# Shaping a nanobody interface on an SRPBCC family protein

A proline set within a helix marks the binding site on this target, an SRPBCC family protein from Myxococcia. Its nonpolar ring lies beside a valine and a leucine, and the site continues into a loop, a strand and a second, acidic helix. The binder is a nanobody.

Target sequence: MSRFVPTLVCAAASVPGLLPDFEIEREIFVPRGELQAFLCDLHRYVPLHPFIESIQDLRPTEALPNARRYRVVDRIPIGPFRLKTVYTVALCPVAPDEVHAQAWQSPGIRLRTVYALEKTERGTRLVERCCVAAHPLLRGFVVARARRAHTKTLDEMKELLEDGRVPRF

Starting nanobody: QVQLVESGGGLVQVGGSLRLSCVVSGSVFRINMMGWYRQAPGKRREMVADIVLQNKKFYAGSVKGRFTISRDNAKKTSYLQMNNVKPEDTGVYYCRLYSNGRYWGQGTQVTVSS

Predicted starting complex, target first:
Amino acid sequence: MSRFVPTLVCAAASVPGLLPDFEIEREIFVPRGELQAFLCDLHRYVPLHPFIESIQDLRPTEALPNARRYRVVDRIPIGPFRLKTVYTVALCPVAPDEVHAQAWQSPGIRLRTVYALEKTERGTRLVERCCVAAHPLLRGFVVARARRAHTKTLDEMKELLEDGRVPRF
Amino acid sequence: QVQLVESGGGLVQVGGSLRLSCVVSGSVFRINMMGWYRQAPGKRREMVADIVLQNKKFYAGSVKGRFTISRDNAKKTSYLQMNNVKPEDTGVYYCRLYSNGRYWGQGTQVTVSS
């Protein structure tokens, strides 16, 4: 029984300490099922990431047989140049109220994320809990950048999903 | 500066066809997604179709198999081909653009008559 890629059923999403490196909460005014389906399809994130060049669907692995896996290529403008980055994402709908996500980026960066989804009267409360693995000398920088990027992503996701629900007047 | 102009709306009989167009004017960094939304009287605006990177397409269940979204990047134009239209397809159809900003068109009326 392999434990290299442990099930992230626990709310902490990290092995030691049991606490996430960061947590983000938003209420999103869409039904829980709609949000869960959105979180499990990386192609829906294209509008949120202006530098994404391509998304390639990958086969599931034995470690994550129910996960949707993707290879993502970004081209980030840096002055007159474009930095190519390639990373892998796995999205797993583990329950109607829970989605697990993992991201692997060279060199040695790994994010493990749990999205917890609770129905509310106006929609769904989303709590993202994220754990970051990175080289010790870079970890603080990676955590800070990940928190900023994921916060922006959740805010843009909220706007995107709610855009089609403008009240009539 | 960025504007979306829809065209092609009008009156169409049940079972008929109509093609909507949306032209993007102005400078945008990159066209990441174009979409079509609609609003029937007394209802919320709803997603109809989206076309994203690599021409991946998404449709509302109520239009799947009847509507087709496409785009021409050289002309910065999105199309919605509406076939076998039904009375419930009546509404104002809005073009949606997501780039370095979020933009809506002013809408074009589609009316399906029996």

Numbering is sequential along each chain and follows no antibody scheme. At the start, the binder's Met33 and Tyr98 rest on that proline, target Pro47. CDR2 reaches from the first helix to the strand, while CDR3 faces target Glu156, Glu159 and Asp163.

Every structure and every effect on binding described here comes from computation, and none from experiment. Each trial makes two mutations in the template, meaning the best binder so far, and its outcome belongs to the pair.

## The first helix and its flanks

Trial 1 changes leucine 53 to tryptophan and arginine 96 to lysine. The leucine lies against target Val46 and Ile52, and the arginine forms a salt bridge with target Asp163. The result is a large predicted loss, and the variant cannot be placed reliably on the target. The indole may be too bulky, or lysine may fail to reproduce the reach and hydrogen bonding of arginine.

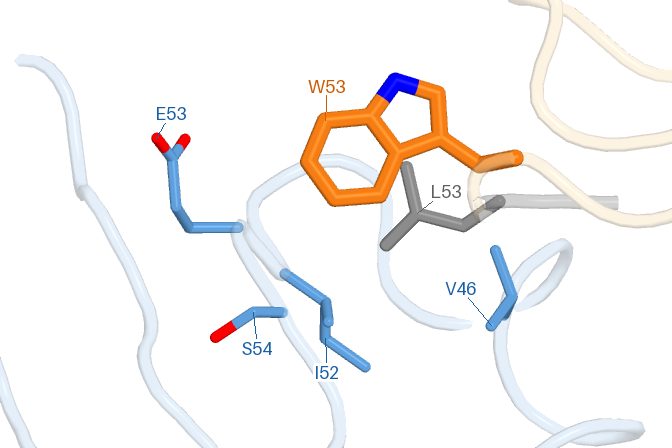
Leucine 53 (gray) to tryptophan (orange), with target Val46, Ile52, Glu53 and Ser54 in blue. Each close-up shows one of several predicted models, with close polar atoms joined by dashes; a bond that most other predictions lack is treated as absent in the text.

Trial 2 converts asparagine 32 to threonine and tyrosine 98 to tryptophan. The asparagine touches target Val46, while the tyrosine covers target Pro47 and Leu48 and hydrogen-bonds to Glu156. This variant scores above the starting design and becomes the template. Thr32 adds target Pro50 to the valine contact, and Trp98 spans target Pro47, Glu159 and Leu160. Elsewhere, binder Met33 gains target Leu160 and binder Phe29 leaves target Phe51. Broader packing across both helices plausibly outweighs the lost hydrogen bond.

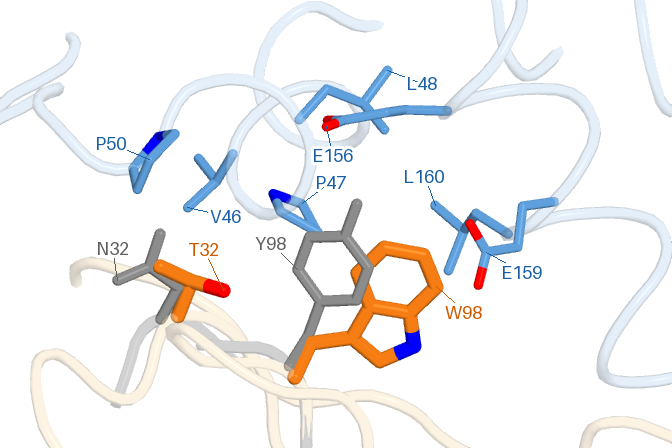
Tyrosine 98 to tryptophan and asparagine 32 to threonine, with target Val46, Pro47, Pro50, Glu159 and Leu160.

In trial 3, the mutations are arginine 30 to histidine and lysine 56 to leucine. In the template, these residues lean on target Phe51 and His43, respectively. The pair is predicted to diminish binding sharply. No dependable complex emerges, so the contacts offer no explanation, although both replacements give up length and positive charge.

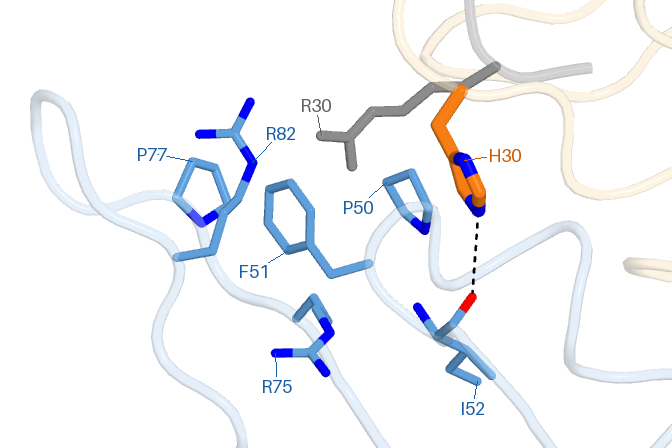
Arginine 30 to histidine, near target Pro50, Phe51 and Ile52.

Trial 4 takes threonine 32 to serine and valine 52 to leucine. Both original residues touch target Val46, with the threonine also meeting Pro50 and the valine Pro47. The variant underperforms badly in silico, and its position on the target is uncertain. Serine lacks a methyl group that may aid packing, and the longer leucine may crowd the helix.

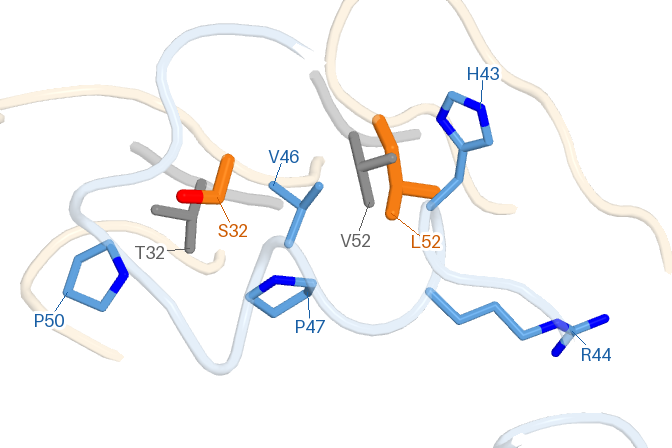
Valine 52 to leucine and threonine 32 to serine, beside target His43, Val46, Pro47 and Pro50.

Trial 5 changes arginine 30 to lysine and arginine 102 to threonine. The first arginine rests on target Phe51, and the second forms salt bridges with target Glu156 and Glu159. The outcome is a predicted gain, and both mutations enter the template. Lys30 lies against target Pro50 and hydrogen-bonds to its backbone. Thr102 bonds through its own backbone to target Glu159, and also touches and hydrogen-bonds to Asp163. Binder Thr32 gains packing and a hydrogen bond at target Pro47, the bond going to the proline's backbone. A closer fit may compensate for the salt bridges, which often contribute little when exposed to water.

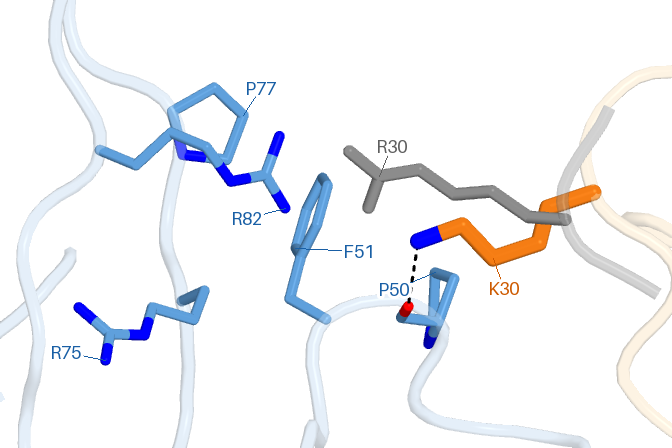
Arginine 30 to lysine, with target Pro50, Phe51, Arg75, Pro77 and Arg82.

## The strand and the helix face under CDR2

Trial 6 combines threonine 32 to alanine with glutamine 54 to leucine. The threonine contacts target Pro47 and Pro50 and bonds to the Pro47 backbone. The glutamine touches target Ser54 and bonds to the backbone of Ile55. This variant scores below the template. Leu54 lies along target Glu53, Ser54 and Ile55, but Ala32 retains only its packing on Pro47. Neither new side chain can form a hydrogen bond, which may account for the cost.

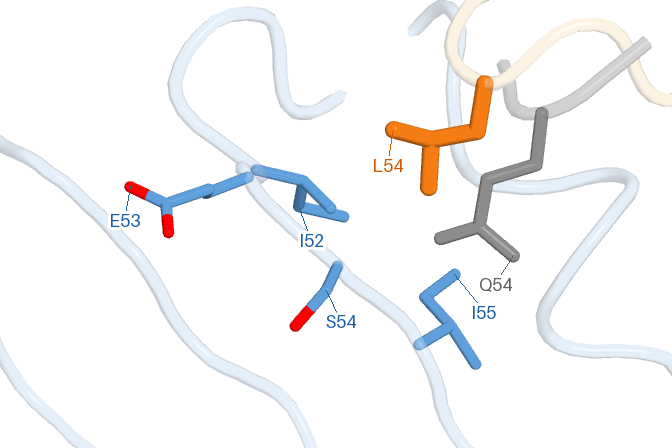
Glutamine 54 to leucine, alongside target Ile52, Glu53, Ser54 and Ile55.

Trial 7 mutates phenylalanine 58 to methionine and arginine 96 to leucine. The phenyl ring sits against target His43 and Arg44, while the arginine pairs with target Asp163 and bonds to the backbone of Leu160. The change is computed to be strongly unfavorable, leaving no trustworthy binding geometry. Leucine cannot replace those polar interactions, and flexible methionine may be a poor substitute for a flat ring.

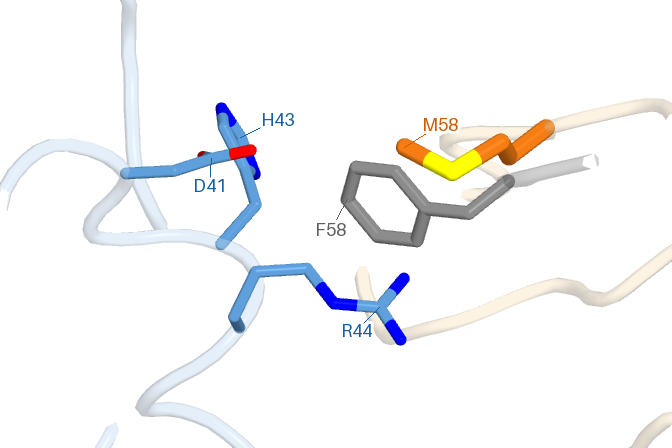
Phenylalanine 58 to methionine, near target Asp41, His43 and Arg44.

In trial 8, leucine 53 to methionine accompanies phenylalanine 58 to leucine. The original residues cover target Val46 and Ile52, and target His43 and Arg44, respectively. A large predicted loss follows. Met53 keeps the old contacts and extends to target Glu53 and Ser54, but Leu58 finds no stable partner, and binder Met33 loses target Leu160. Extra contact along the strand apparently cannot make up for the packing lost elsewhere.

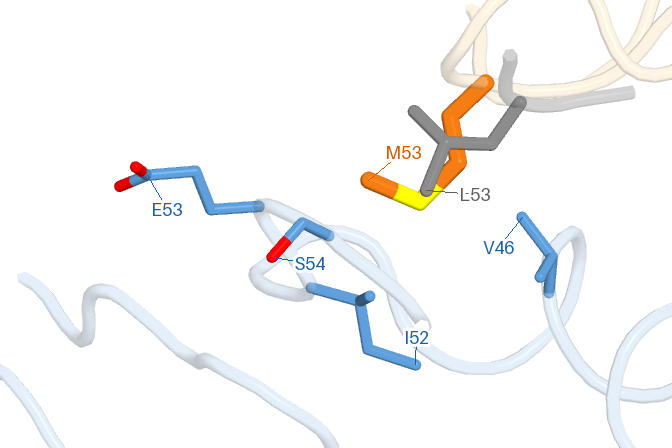
Leucine 53 to methionine, with target Val46, Ile52, Glu53 and Ser54.

Trial 9 alters the same residues, with the same initial contacts, taking leucine 53 to tyrosine and phenylalanine 58 to tyrosine. The variant underperforms the template in silico. Tyr53 bonds to the backbone of target Glu53 but leaves Val46 and Ile52. Tyr58 bonds to target Asp41 and keeps Arg44, but leaves His43. The new hydrogen bonds seem to be worth less than the packing they displace.

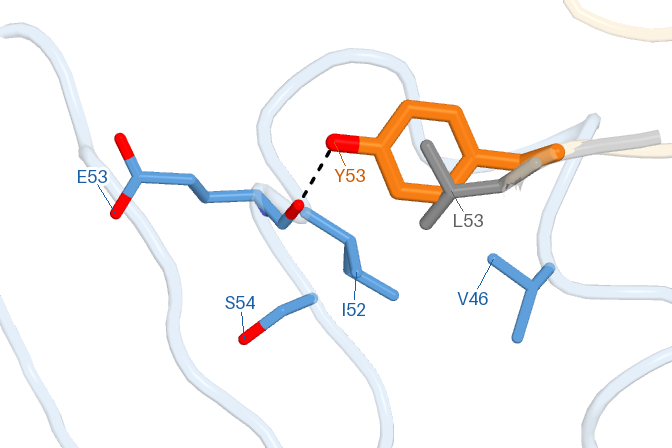
Leucine 53 to tyrosine, beside target Val46, Ile52, Glu53 and Ser54.

Trial 10 changes valine 52 to isoleucine and glutamine 54 to arginine. The valine touches target Pro47, and the glutamine holds the target strand at Ser54 and Ile55. This pair scores far below the template. The new isoleucine adds target Val46, but Arg54 only grazes target Glu53, and binder Trp104 loses a hydrogen bond to target Asp163. Release of the strand is a likely contributor.

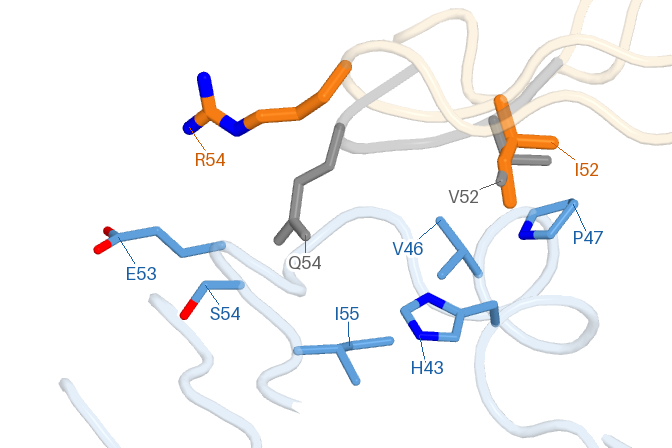
Glutamine 54 to arginine and valine 52 to isoleucine, with target Val46, Pro47, Glu53, Ser54 and Ile55.

Trial 11 starts from those same proline and strand contacts, converting valine 52 to asparagine and glutamine 54 to leucine. Together the mutations are predicted to boost binding, and they are carried forward. Asn52 bonds to the backbone of target His43 and touches Val46, while Leu54 settles against target Val46, Ile52, Ser54 and Ile55. Some contacts lapse elsewhere, including the bond from binder Trp104 to target Asp163. Because Leu54 also appears in the predicted loss of trial 6, its partner mutation evidently matters. Asparagine may anchor CDR2 so that the leucine can reach the nonpolar patch.

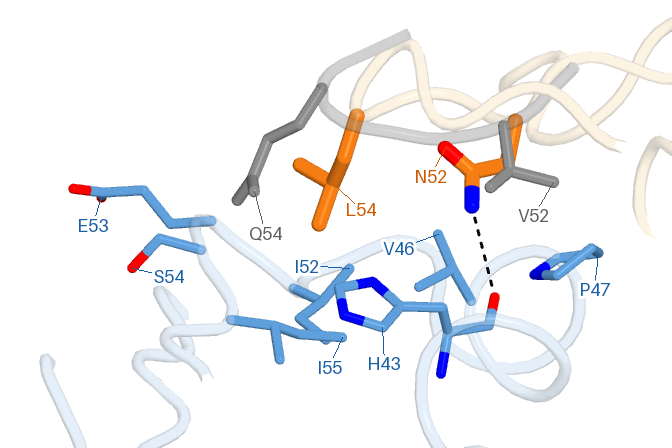
Glutamine 54 to leucine and valine 52 to asparagine, with target His43, Val46, Ile52, Ser54 and Ile55.

## The nonpolar patch and the acidic helix

Trial 12 takes leucine 54 to tryptophan and threonine 102 to isoleucine. The leucine occupies the patch around target Val46 and Ile52, and the threonine's backbone bonds to target Glu159. The predicted loss is large, with no reliable placement of the binder. Tryptophan may overfill the patch, while isoleucine brings a nonpolar group to an acidic surface.

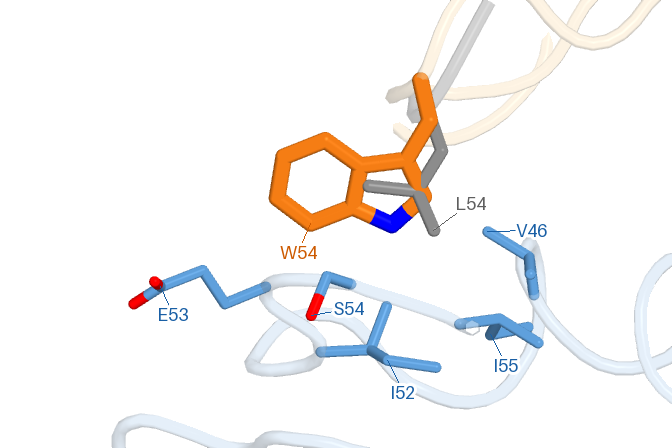
Leucine 54 to tryptophan, overlaid on the template's pose, with target Val46, Ile52, Ser54 and Ile55.

Trial 13 pairs threonine 32 to tryptophan with asparagine 52 to isoleucine. Both original side chains bond to the target backbone, at Pro47 and His43, respectively. The combination is computed to be highly unfavorable, and the arrangement of the complex is unresolved. Probably two compact polar anchors are lost where there is little room for added bulk.

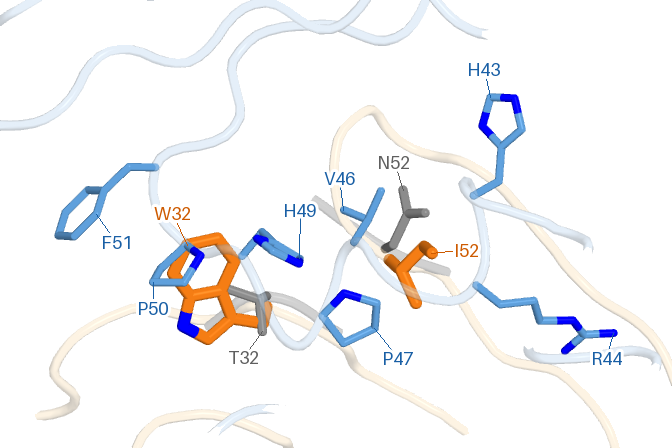
Threonine 32 to tryptophan and asparagine 52 to isoleucine, overlaid on the template's pose, with target His43, Val46, Pro47 and Pro50.

Trial 14 introduces leucine 53 to glutamate and glycine 101 to tyrosine. The leucine rests on target Val46 and Ile52, whereas the glycine just brushes target Glu159. The variant falls far below the template in silico and has no convincing docked structure. Burying a carboxylate against nonpolar residues would be costly, and replacing glycine could also distort CDR3.

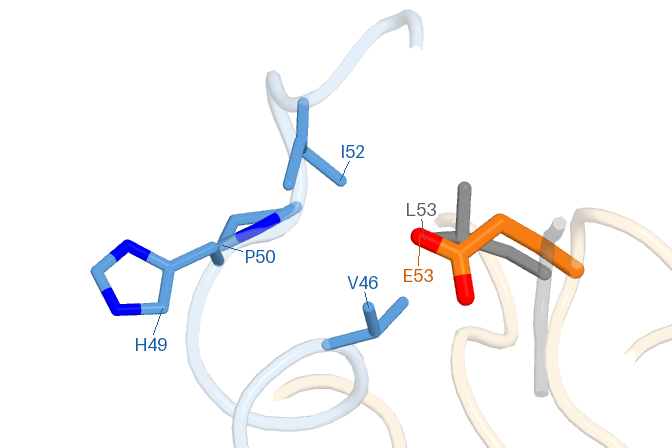
Leucine 53 to glutamate, overlaid on the template's pose, near target Val46, His49, Pro50 and Ile52.

## The prolines and their neighbors

Trial 15 changes threonine 32 to asparagine and methionine 33 to leucine. Both original residues touch target Pro47, and the threonine also bonds to its backbone and reaches Pro50. Binding is predicted to diminish greatly. The Pro47 interactions survive, but binder Asn32, Lys30 and Phe29 do not pack against target Pro50, and Phe29 also leaves target Phe51. This suggests that small substitutions here can shift the neighboring stretch of CDR1.

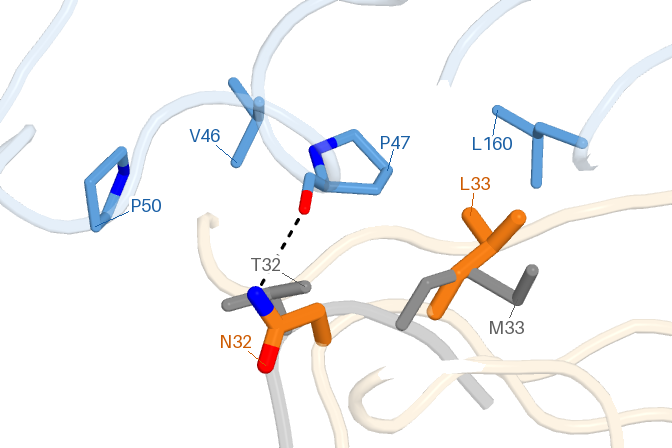
Threonine 32 to asparagine and methionine 33 to leucine, with target Val46, Pro47, Pro50 and Leu160.

In trial 16, threonine 32 to methionine joins leucine 53 to glutamate. The threonine sits against both target prolines, and the leucine against target Val46 and Ile52. A large predicted loss results, without a dependable model of the complex. Methionine cannot supply the threonine's hydrogen bond, and glutamate is again a probable mismatch for the nonpolar patch.

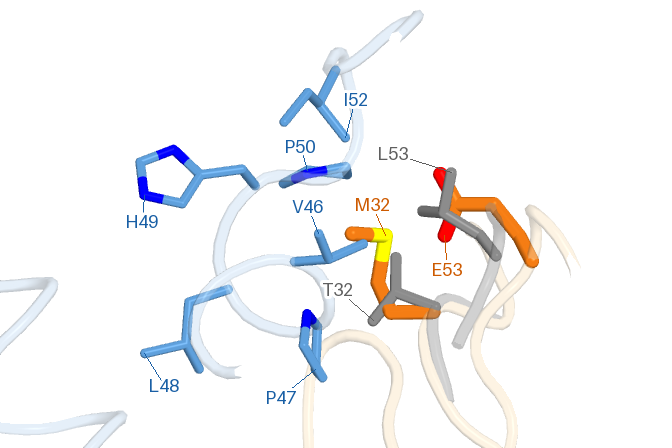
Threonine 32 to methionine and leucine 53 to glutamate, overlaid on the template's pose, with target Val46, Pro47, Pro50 and Ile52.

Trial 17 converts methionine 33 to leucine and asparagine 52 to aspartate. The methionine touches target Pro47, while the asparagine touches target Val46 and bonds to the His43 backbone. The variant scores below the template. Both positions keep their packing, but the hydrogen bond disappears, binder Leu54 loses target Ser54 and Ile55, and binder Phe58 loses target His43. A charged aspartate side chain cannot donate a hydrogen bond to a backbone carbonyl, which may loosen CDR2.

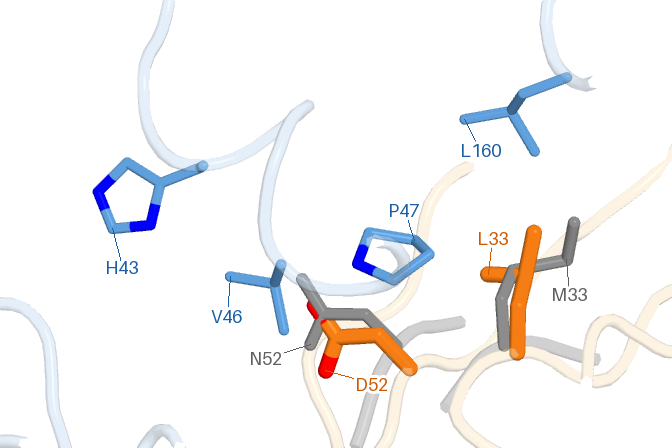
Asparagine 52 to aspartate and methionine 33 to leucine, with target His43, Val46, Pro47 and Leu160.

Trial 18 mutates leucine 54 to tyrosine and lysine 56 to histidine. The leucine contacts target Val46, Ile52, Ser54 and Ile55, and the lysine lies on target His43. The pair is computed to be very unfavorable. His56 keeps the lysine's contact, and Tyr54 bonds to the backbone of target Ile52 but trades Ser54 and Ile55 for Glu53. Binder Leu53 also loses target Val46, suggesting that the larger ring disturbs its neighbor.

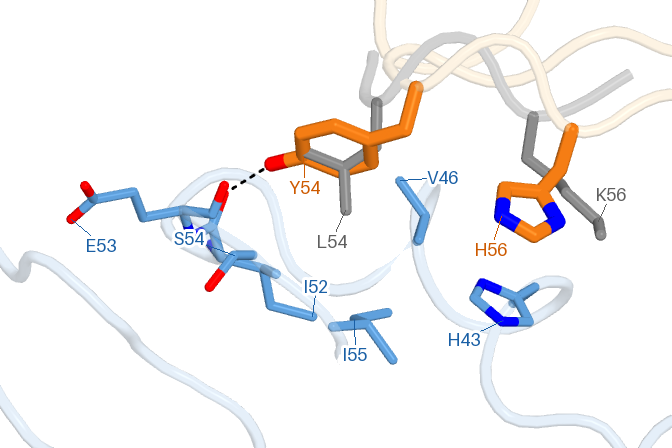
Leucine 54 to tyrosine and lysine 56 to histidine, with target His43, Val46, Ile52 and Glu53.

## The whole interface

The best design is the template from trial 11, which scores far above the start and has a confidently predicted interface. It carries arginine 30 to lysine, asparagine 32 to threonine, valine 52 to asparagine, glutamine 54 to leucine, tyrosine 98 to tryptophan and arginine 102 to threonine.

Final nanobody: QVQLVESGGGLVQVGGSLRLSCVVSGSVFKITMMGWYRQAPGKRREMVADINLLNKKFYAGSVKGRFTISRDNAKKTSYLQMNNVKPEDTGVYYCRLWSNGTYWGQGTQVTVSS

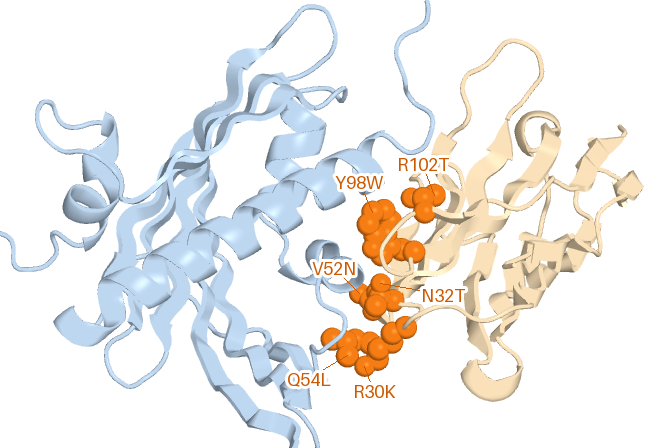
The final complex, with the target pale blue, the binder pale orange and side chains that differ from the start as orange spheres.

The predictions favor a binder that covers target Val46, Pro47, Pro50 and Ile52 and secures this packing with hydrogen bonds to the target backbone. Binder Lys30, Thr32 and Asn52 supply those bonds, while leucines at 53 and 54 provide nonpolar surface of moderate size. The preferred design also keeps Phe58 against target His43 and Arg44, and uses Trp98 to bridge the helices. At the acidic edge, it retains Arg96 and accepts a small polar residue at 102.

Since the mutations come in pairs, these individual preferences remain inferences. On the binder, the predictions argue against replacing threonine at 32, placing larger aliphatic or acidic residues at 52, putting aromatic or charged residues at 53 or 54, and giving up Lys56, Phe58 or Arg96.